The starting design is a 65-residue helical minibinder that rests two helices and their connecting loop against a CBS domain-containing protein from Streptomycetaceae. Every structure and effect here is predicted, and none comes from measurement.

Target: MQIQYVMNTPPASVPRTTSLEEAAQHMARVGVGALPVVEDDRVVGIVTDRDLVVRAMARGLPPQTEVEKVMSNAPATVDSETAVAVALLVMRSVQVRHLPVVSEGRLVGMISFDDLFWQLTQQLSDLAAVVDAARKIPEVLRGAQQALLPHG

Starting design: MRFLYREYGERLPPVERAILELLERFIRYFDHKARYGPYKPARNRAIARILKRVYRRLLRYWLAQ

Folding the sequences together gives this model.
């Protein structure tokens, strides 16, 4: 499965000169914890809500400070045709939970560990449904089996 | 759930127990994000709910062996 089929698109992004306050507002509006920082549609950085807390607020930086002062420069990225499994290895290797997705060097999407976990969870749900259909038994026997196990 | 998990975990082989322990860690992670995190609480609840169902099914299956 390629990243382009599960990535967030269109990606929210901000220029280098975006203030910390504007970046935080953008995160809240879109519902994301990380924003790629772009210049000419190319990823030059990434800023996270944790960066705003740890690198800005904890150091007393004013809200008008530009994101380039607190962002991670030259972040790891993945190509849109990259397999999900490879993207997970990249996240583990560089210890990040967010990756900008690029095609021909330009930002085309965003993916997080939680997004990939959501996709896996949907597949687990589908597999469980297939098993349940294959193991269909009379309702009486199914009810007896449930009575022998604690309800969650 | 941790009460039931701990009670039945001692009856399971090490690999099966490790898988349930891993599921418990992710259930806790997504439950916490659903309750206290600022993003996608409904999706995080759905993830946790699905993982709880998988956990119960695996436990039931392995205890029946």
């Amino acid at each position: 499965m390629q990243i382009q089929y599960v990535m967030n698109t269109p990606p929210a992004s901000v220029p280098r000169t975006t203030s910390l306050e504007e970046a935080a507002q953008h995160m809240a509006r879109v519902g994301v914890g990380a924003l790629p920082v772009v210049e000419d549609d190319r990823v030059v950085g990434i800023v996270t809500d944790r960066d705003l807390v740890v690198r800005a607020m904890a150091r007393g930086l004013p809200p008008q400070t530009e994101v380039e002062k607190v962002m991670s420069n030259a972040p790891a990225t993945v190509d849109s045709e990259t397999a999900v499994a490879v993207a997970l290895l990249v996240m583990r290797s560089v210890q990040v939970r967010h990756l900008p997705v690029v095609s021909e060097g330009r930002l085309v999407g965003m993916i997080s560990f939680d997004d990939l976990f959501w996709q896996l969870t949907q597949q687990l749900s589908d597999l469980a449904a297939v098993v349940d259909a294959a193991r269909k038994i009379p309702e009486v026997l199914r009810g007896a089996q449930q009575a022998l196990l604690p309800h969650g | 759930m941790r009460f039931l998990y701990r009670e039945y975990g001692e009856r399971l082989p090490p690999v099966e127990r490790a898988i349930l322990e891993l599921l418990e860690r992710f259930i806790r992670y997504f439950d916490h994000k659903a309750r206290y995190g600022p993003y996608k609480p409904a999706r995080n609840r759905a993830i946790a709910r699905i993982l709880k169902r998988v956990y119960r099914r695996l436990l039931r299956y392995w205890l029946a062996q």

Binder F26 and F30 in helix 2, with I47 and L51 in helix 3, gather around target F117. Binder K33 forms a salt bridge with target D114, while binder K40 and R43 pair with target D115. From the loop, binder Y39 lies against target G31, V32 and G33 and hydrogen-bonds to D49.

Each mutant is made from the incumbent, the best design so far, and its changes are kept only if it ranks higher.

## Mutant 1

Problem: What does F to L at position 26, in helix 2, do?

Solution: The mutant ranks worse. F26 leans on target F117, whereas leucine yields no reliable pose. The smaller side chain probably cannot replace the contact between aromatic rings.

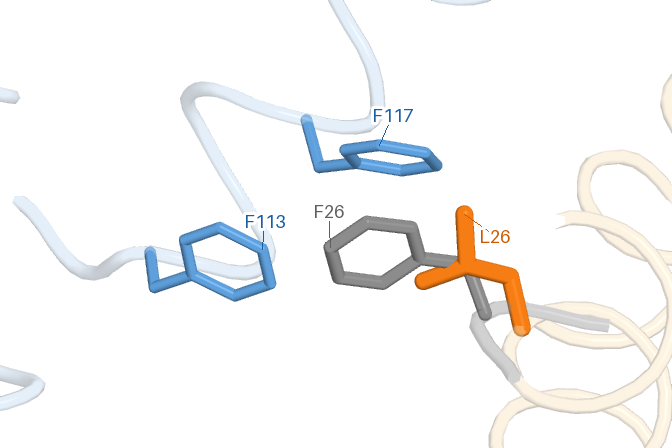
F (gray) to L (orange) at position 26, with target F113 and F117 in blue. In every panel, a dashed line is a polar contact in that particular model; the description keeps to bonds found in a majority of the models.

## Mutant 2

Problem: How does R to M at position 60, in helix 3, fare?

Solution: The rank is about the same, so R60 stays. Arginine only grazes target L149; methionine meets target I137 and Q145, but these contacts bring no evident advantage.

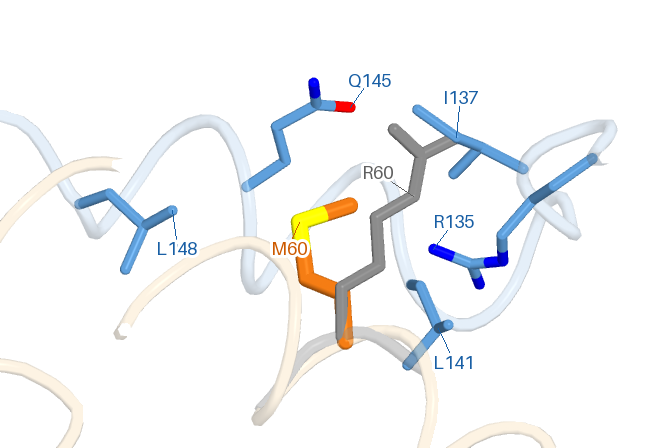
R to M at position 60, overlaid in the new pose, with target I137 and Q145.

## Mutant 3

Problem: What follows from F to W at position 30, in helix 2?

Solution: The predicted effect is strongly positive, making this the incumbent. Both rings contact target D114 and F117, so the larger indole probably fills the same site more fully. Farther away, binder V54 and Y61 gain contacts with target L124 and V131, respectively.

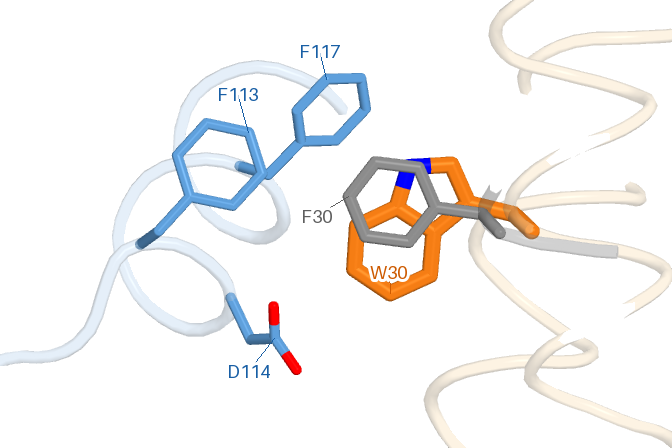
F to W at position 30, with target F113, D114 and F117.

## Mutant 4

Problem: How do K to E at position 33, Y to F at 39, R to A at 43 and A to G at 46 act together?

Solution: The mutant ranks far lower and cannot be placed with confidence. The changes remove the groups that bond to target D114, D49 and D115, and trim side chains that touch target W118. Glycine may also loosen helix 3. No single change can be blamed.

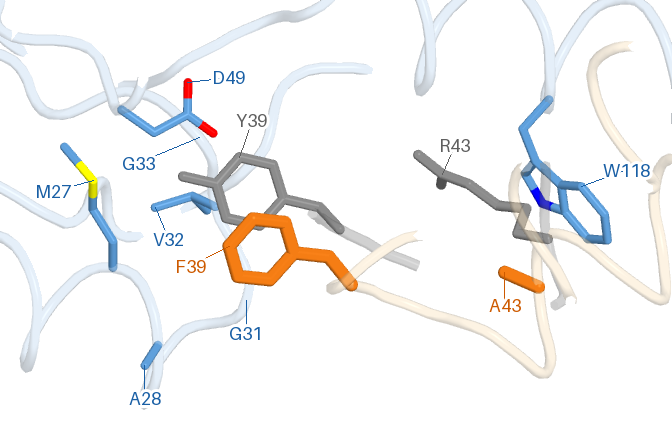
Y to F at position 39 and R to A at 43, with target V32, D49 and W118.

## Mutant 5

Problem: What comes of Y to L at position 39, K to H at 40, R to E at 43 and Q to I at 65?

Solution: The mutant is far inferior by the score, and its pose is uncertain. In the incumbent, Y39 and K40 hydrogen-bond to target D49 and the G31 backbone, R43 pairs with target D115, and Q65 merely brushes target R135. Glutamate at 43 may repel D115, although its share is not isolated.

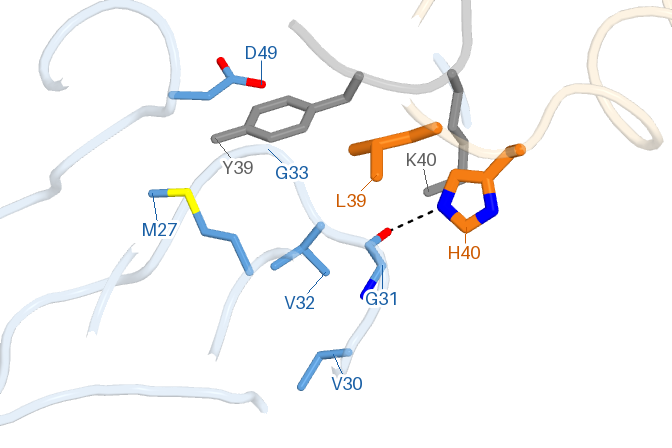
Y to L at position 39 and K to H at 40, with target G31, V32 and D49.

## Mutant 6

Problem: What is the effect of V to I at position 15, in a loop?

Solution: It is essentially neutral, and V15 remains. Neither residue contacts the target steadily, so the extra carbon seems to have little to act on.

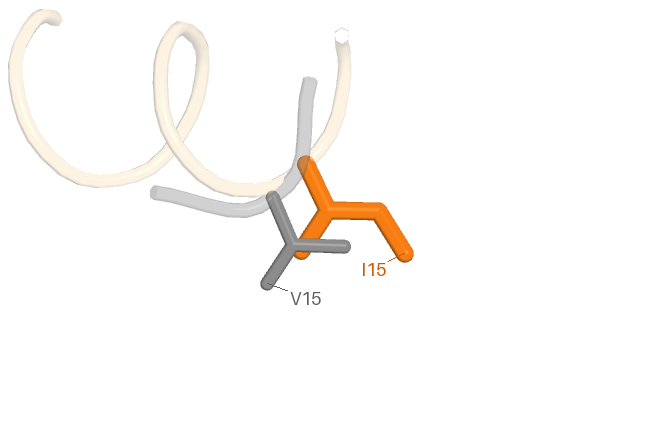
V to I at position 15, with no target residue near enough to draw.

## Mutant 7

Problem: How does a mutant with I to D at position 19, D to E at 31, A to E at 46 and Y to L at 61 compare?

Solution: It ranks better, and all four changes carry forward. I19 has no steady partner, but in the shifted pose D19 touches target P138 and forms a salt bridge with R142. Its helix 2 neighbours L22 and L23 reach target L141. Position 31 still lacks a partner, 46 stays on target W118, and 61 moves from target V131 to R135. The new charge pair is a plausible contributor, though this mutant cannot separate the changes.

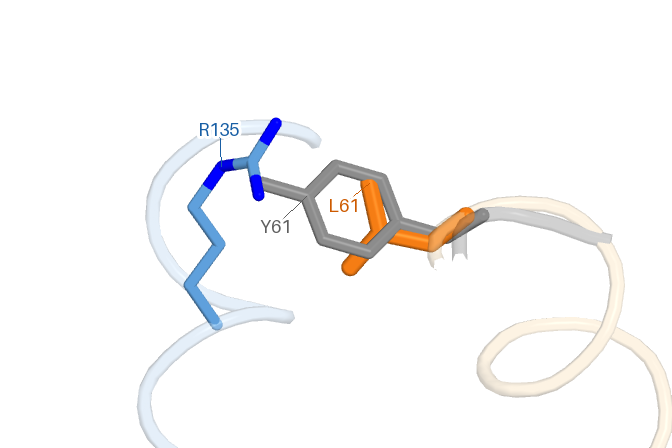
Y to L at position 61, overlaid in the new pose, with target R135.

## Mutant 8

Problem: What does P to R at position 14, in the loop before helix 2, do?

Solution: The mutant is superior by the score and becomes the incumbent. Proline makes no steady contact, while the backbone of R14 hydrogen-bonds to target R142. Binder L12 also reaches target R135. Releasing proline's constraint on the loop may matter more than adding a charge.

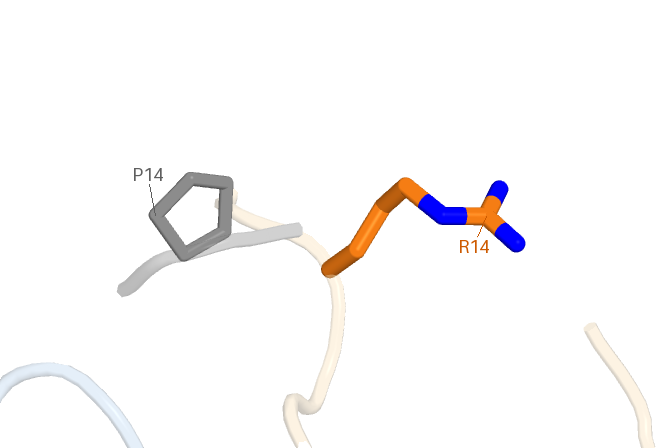
P to R at position 14, overlaid in the new pose, with no target residue near enough to draw.

## Mutant 9

Problem: How does D to L at position 19, in helix 2, fare?

Solution: It ranks far worse. Leucine loses aspartate's contacts with target P138 and R142, the pose shifts, and binder R14 gives up its hydrogen bond. The salt bridge appears to anchor this end of the binder.

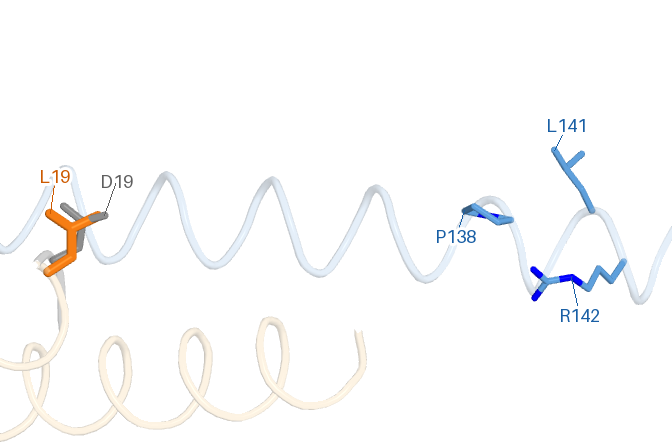
D to L at position 19, with target P138, L141 and R142.

## Mutant 10

Problem: What follows from R to P at position 43, in helix 3?

Solution: The predicted effect is strongly negative, with no dependable pose. Arginine pairs with target D115 and lies against W118. Proline lacks both the charge and the reach, and may also distort the helix.

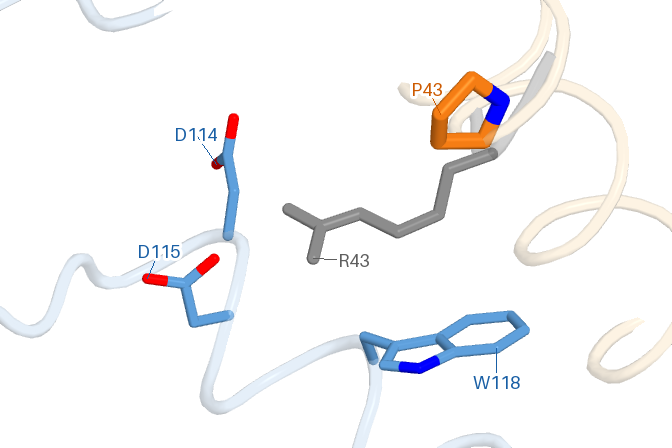
R to P at position 43, overlaid in the incumbent's pose, with target D114, D115 and W118.

## Mutant 11

Problem: Where does L to F at position 58, in helix 3, rank?

Solution: It ranks far lower. Phenylalanine keeps leucine's contacts with target I137 and P138 and adds A134, but the binder shifts and its R14 loses the bond to target R142. The ring may be too bulky for the incumbent's arrangement.

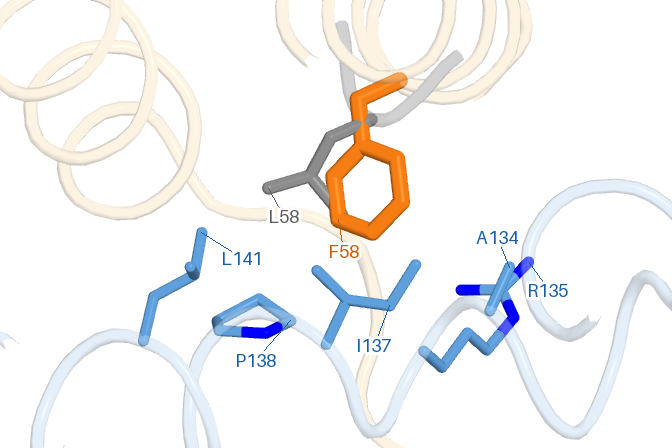
L to F at position 58, with target A134, I137 and P138.

## Mutant 12

Problem: What is the joint effect of P to Y at position 13, L to Y at 22, R to V at 43 and L to Y at 61?

Solution: The mutant is far inferior by the score, with no trustworthy placement. Valine cannot keep R43's salt bridge to target D115. Tyrosines may also crowd target L141 and A134, where the incumbent's L22 and L61 sit; P13 has only glancing contacts. The causes remain entangled.

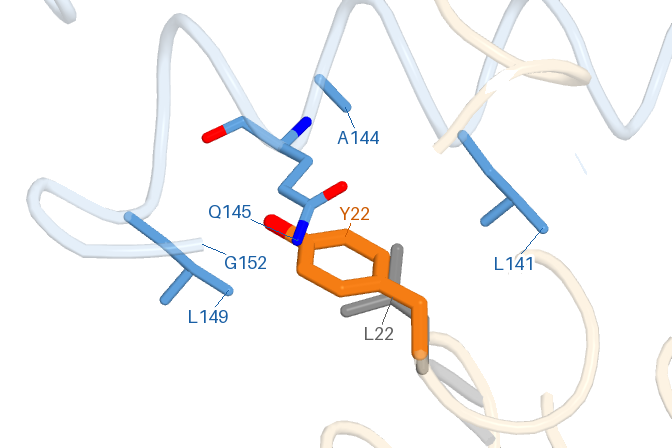
L to Y at position 22, overlaid in the incumbent's pose, with target L141 and Q145.

## Mutant 13

Problem: What does Y to W at position 39, in the connecting loop, do?

Solution: The rank hardly moves, so Y39 stays. Tryptophan keeps tyrosine's partners, including the hydrogen bond to target D49, and adds target M27 and A28. Either aromatic hydrogen-bond donor seems adequate.

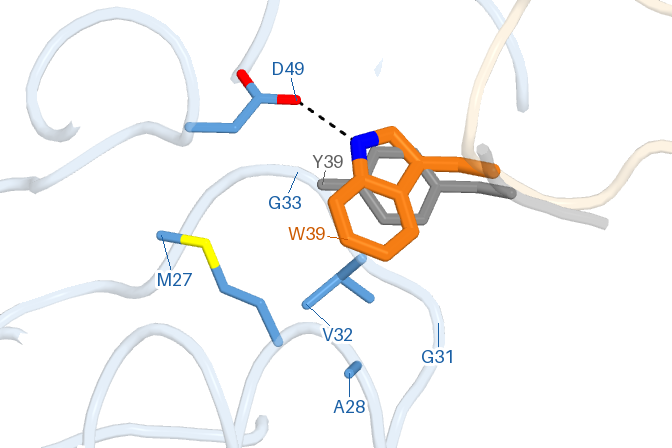
Y to W at position 39, with target M27, A28, V32 and D49.

## Mutant 14

Problem: How does W to L at position 30, in helix 2, compare?

Solution: It ranks far worse, leaving the pose unresolved. Leucine is probably too small to cover target D114 and F117 as the broad indole does.

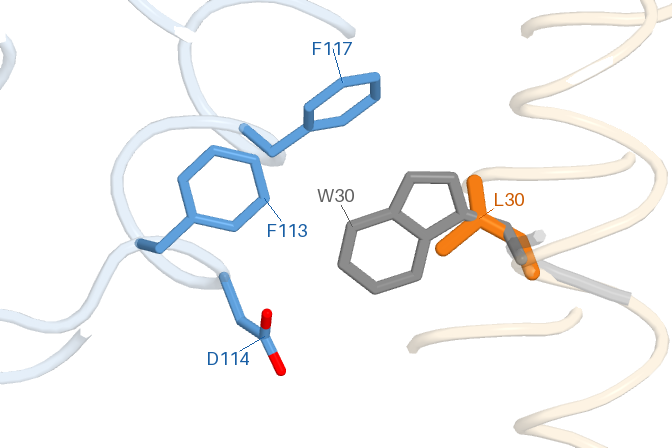
W to L at position 30, overlaid in the incumbent's pose, with target F113, D114 and F117.

## Mutant 15

Problem: What comes of D to I at position 19, restoring the starting residue?

Solution: The predicted effect is strongly negative. Contacts with target P138 and R142 vanish and the binder moves, as with leucine. Two hydrophobic replacements behaving alike support a role for aspartate's charge.

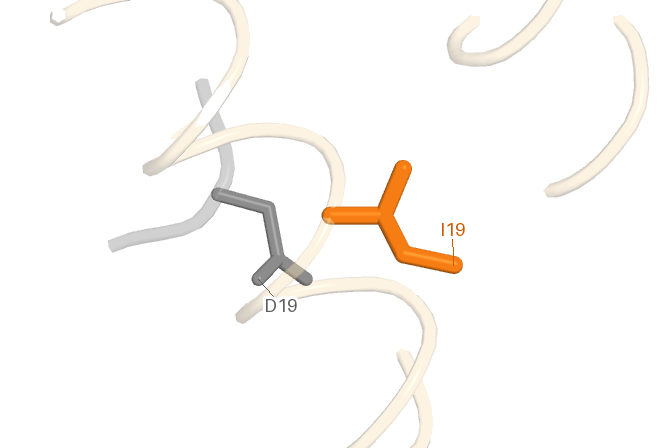
D to I at position 19, overlaid in the new pose, with no target residue near enough to draw.

## Mutant 16

Problem: Where does I to Y at position 47, in helix 3, rank?

Solution: The mutant ranks far lower. Isoleucine touches target F117 and W118, while tyrosine retains only W118. The pose shifts and binder R43 loses its salt bridge to target D115, suggesting that the long, polar-tipped ring fits poorly here.

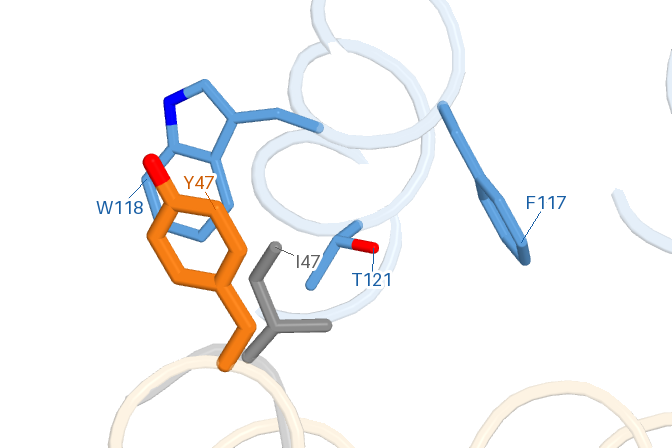
I to Y at position 47, with target F117, W118 and T121.

## Mutant 17

Problem: What does Y to L at position 39 do on its own?

Solution: The predicted effect is negative. Leucine still meets target G31 and V32 but loses G33 and the hydrogen bond to D49. Since tryptophan keeps both and holds its rank, reach and a donor group probably matter.

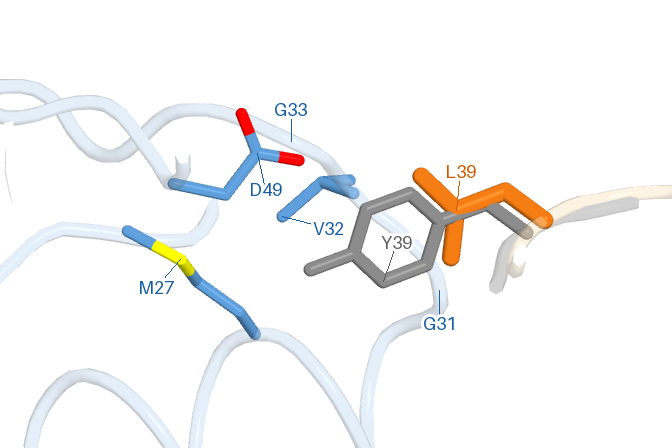
Y to L at position 39, with target G31, V32, G33 and D49.

## Mutant 18

Problem: How does W to F at position 30, restoring the starting residue, fare?

Solution: It is far inferior by the score. Phenylalanine holds target F117 but loses D114, and binder Y39 no longer rests against target D49. This again suggests that the site needs the larger ring.

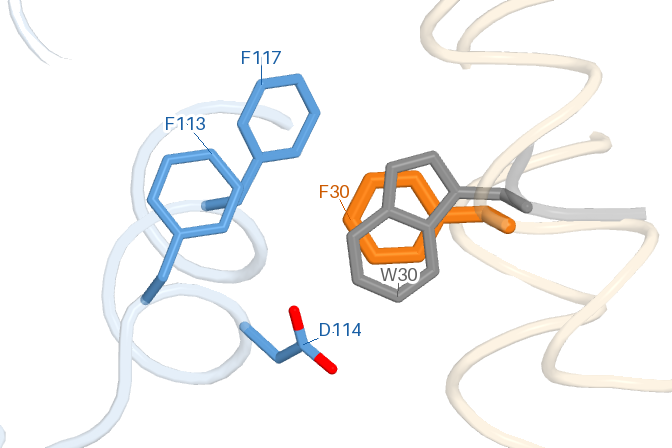
W to F at position 30, with target F113, D114 and F117.

## Mutant 19

Problem: How do M to F at position 1, Y to F at 5, L to V at 12 and E to G at 16 act together?

Solution: The mutant ranks worse. Positions 1 and 5 lack steady contacts before and after. Valine keeps target R135 but loses K136, glycine drops a faint contact with target R142, and binder R14 loses its hydrogen bond. A looser loop is one possible explanation.

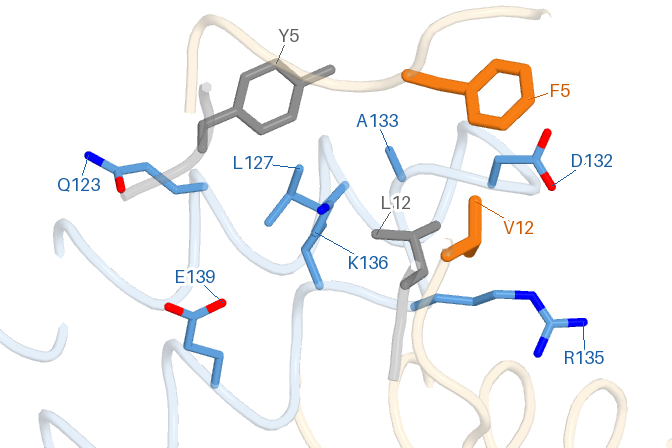
L to V at position 12 and Y to F at 5, with target R135, K136 and E139.

## The final design

The best design is mutant 8, which ranks far better than the start. It carries P to R at position 14, I to D at 19, F to W at 30, D to E at 31, A to E at 46 and Y to L at 61.

Final design: MRFLYREYGERLPRVERADLELLERFIRYWEHKARYGPYKPARNREIARILKRVYRRLLRLWLAQ

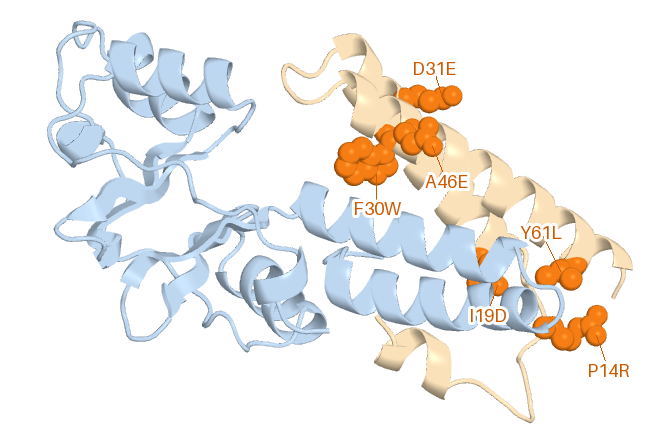
The final complex, with the target pale blue, the binder pale orange and side chains that differ from the start as orange spheres.

The predictions favor a closely fitted hydrophobic group around target F117: tryptophan at binder position 30, phenylalanine at 26 and isoleucine at 47. Around it, they favor matched polar partners: aspartate at 19 for target R142, arginine at 43 for target D115, and tyrosine or tryptophan at 39 for target D49. Binder K33 pairs with target D114, but is never changed alone. At binder position 14, arginine is preferred to proline, possibly for its freer backbone.

The changes to avoid in the binder are smaller side chains at 26, 30 or 39, hydrophobic ones at 19, proline at 43, and aromatic bulk at 47 or 58. Extra contacts alone, as at 39, 58 and 60, do not ensure better predicted binding.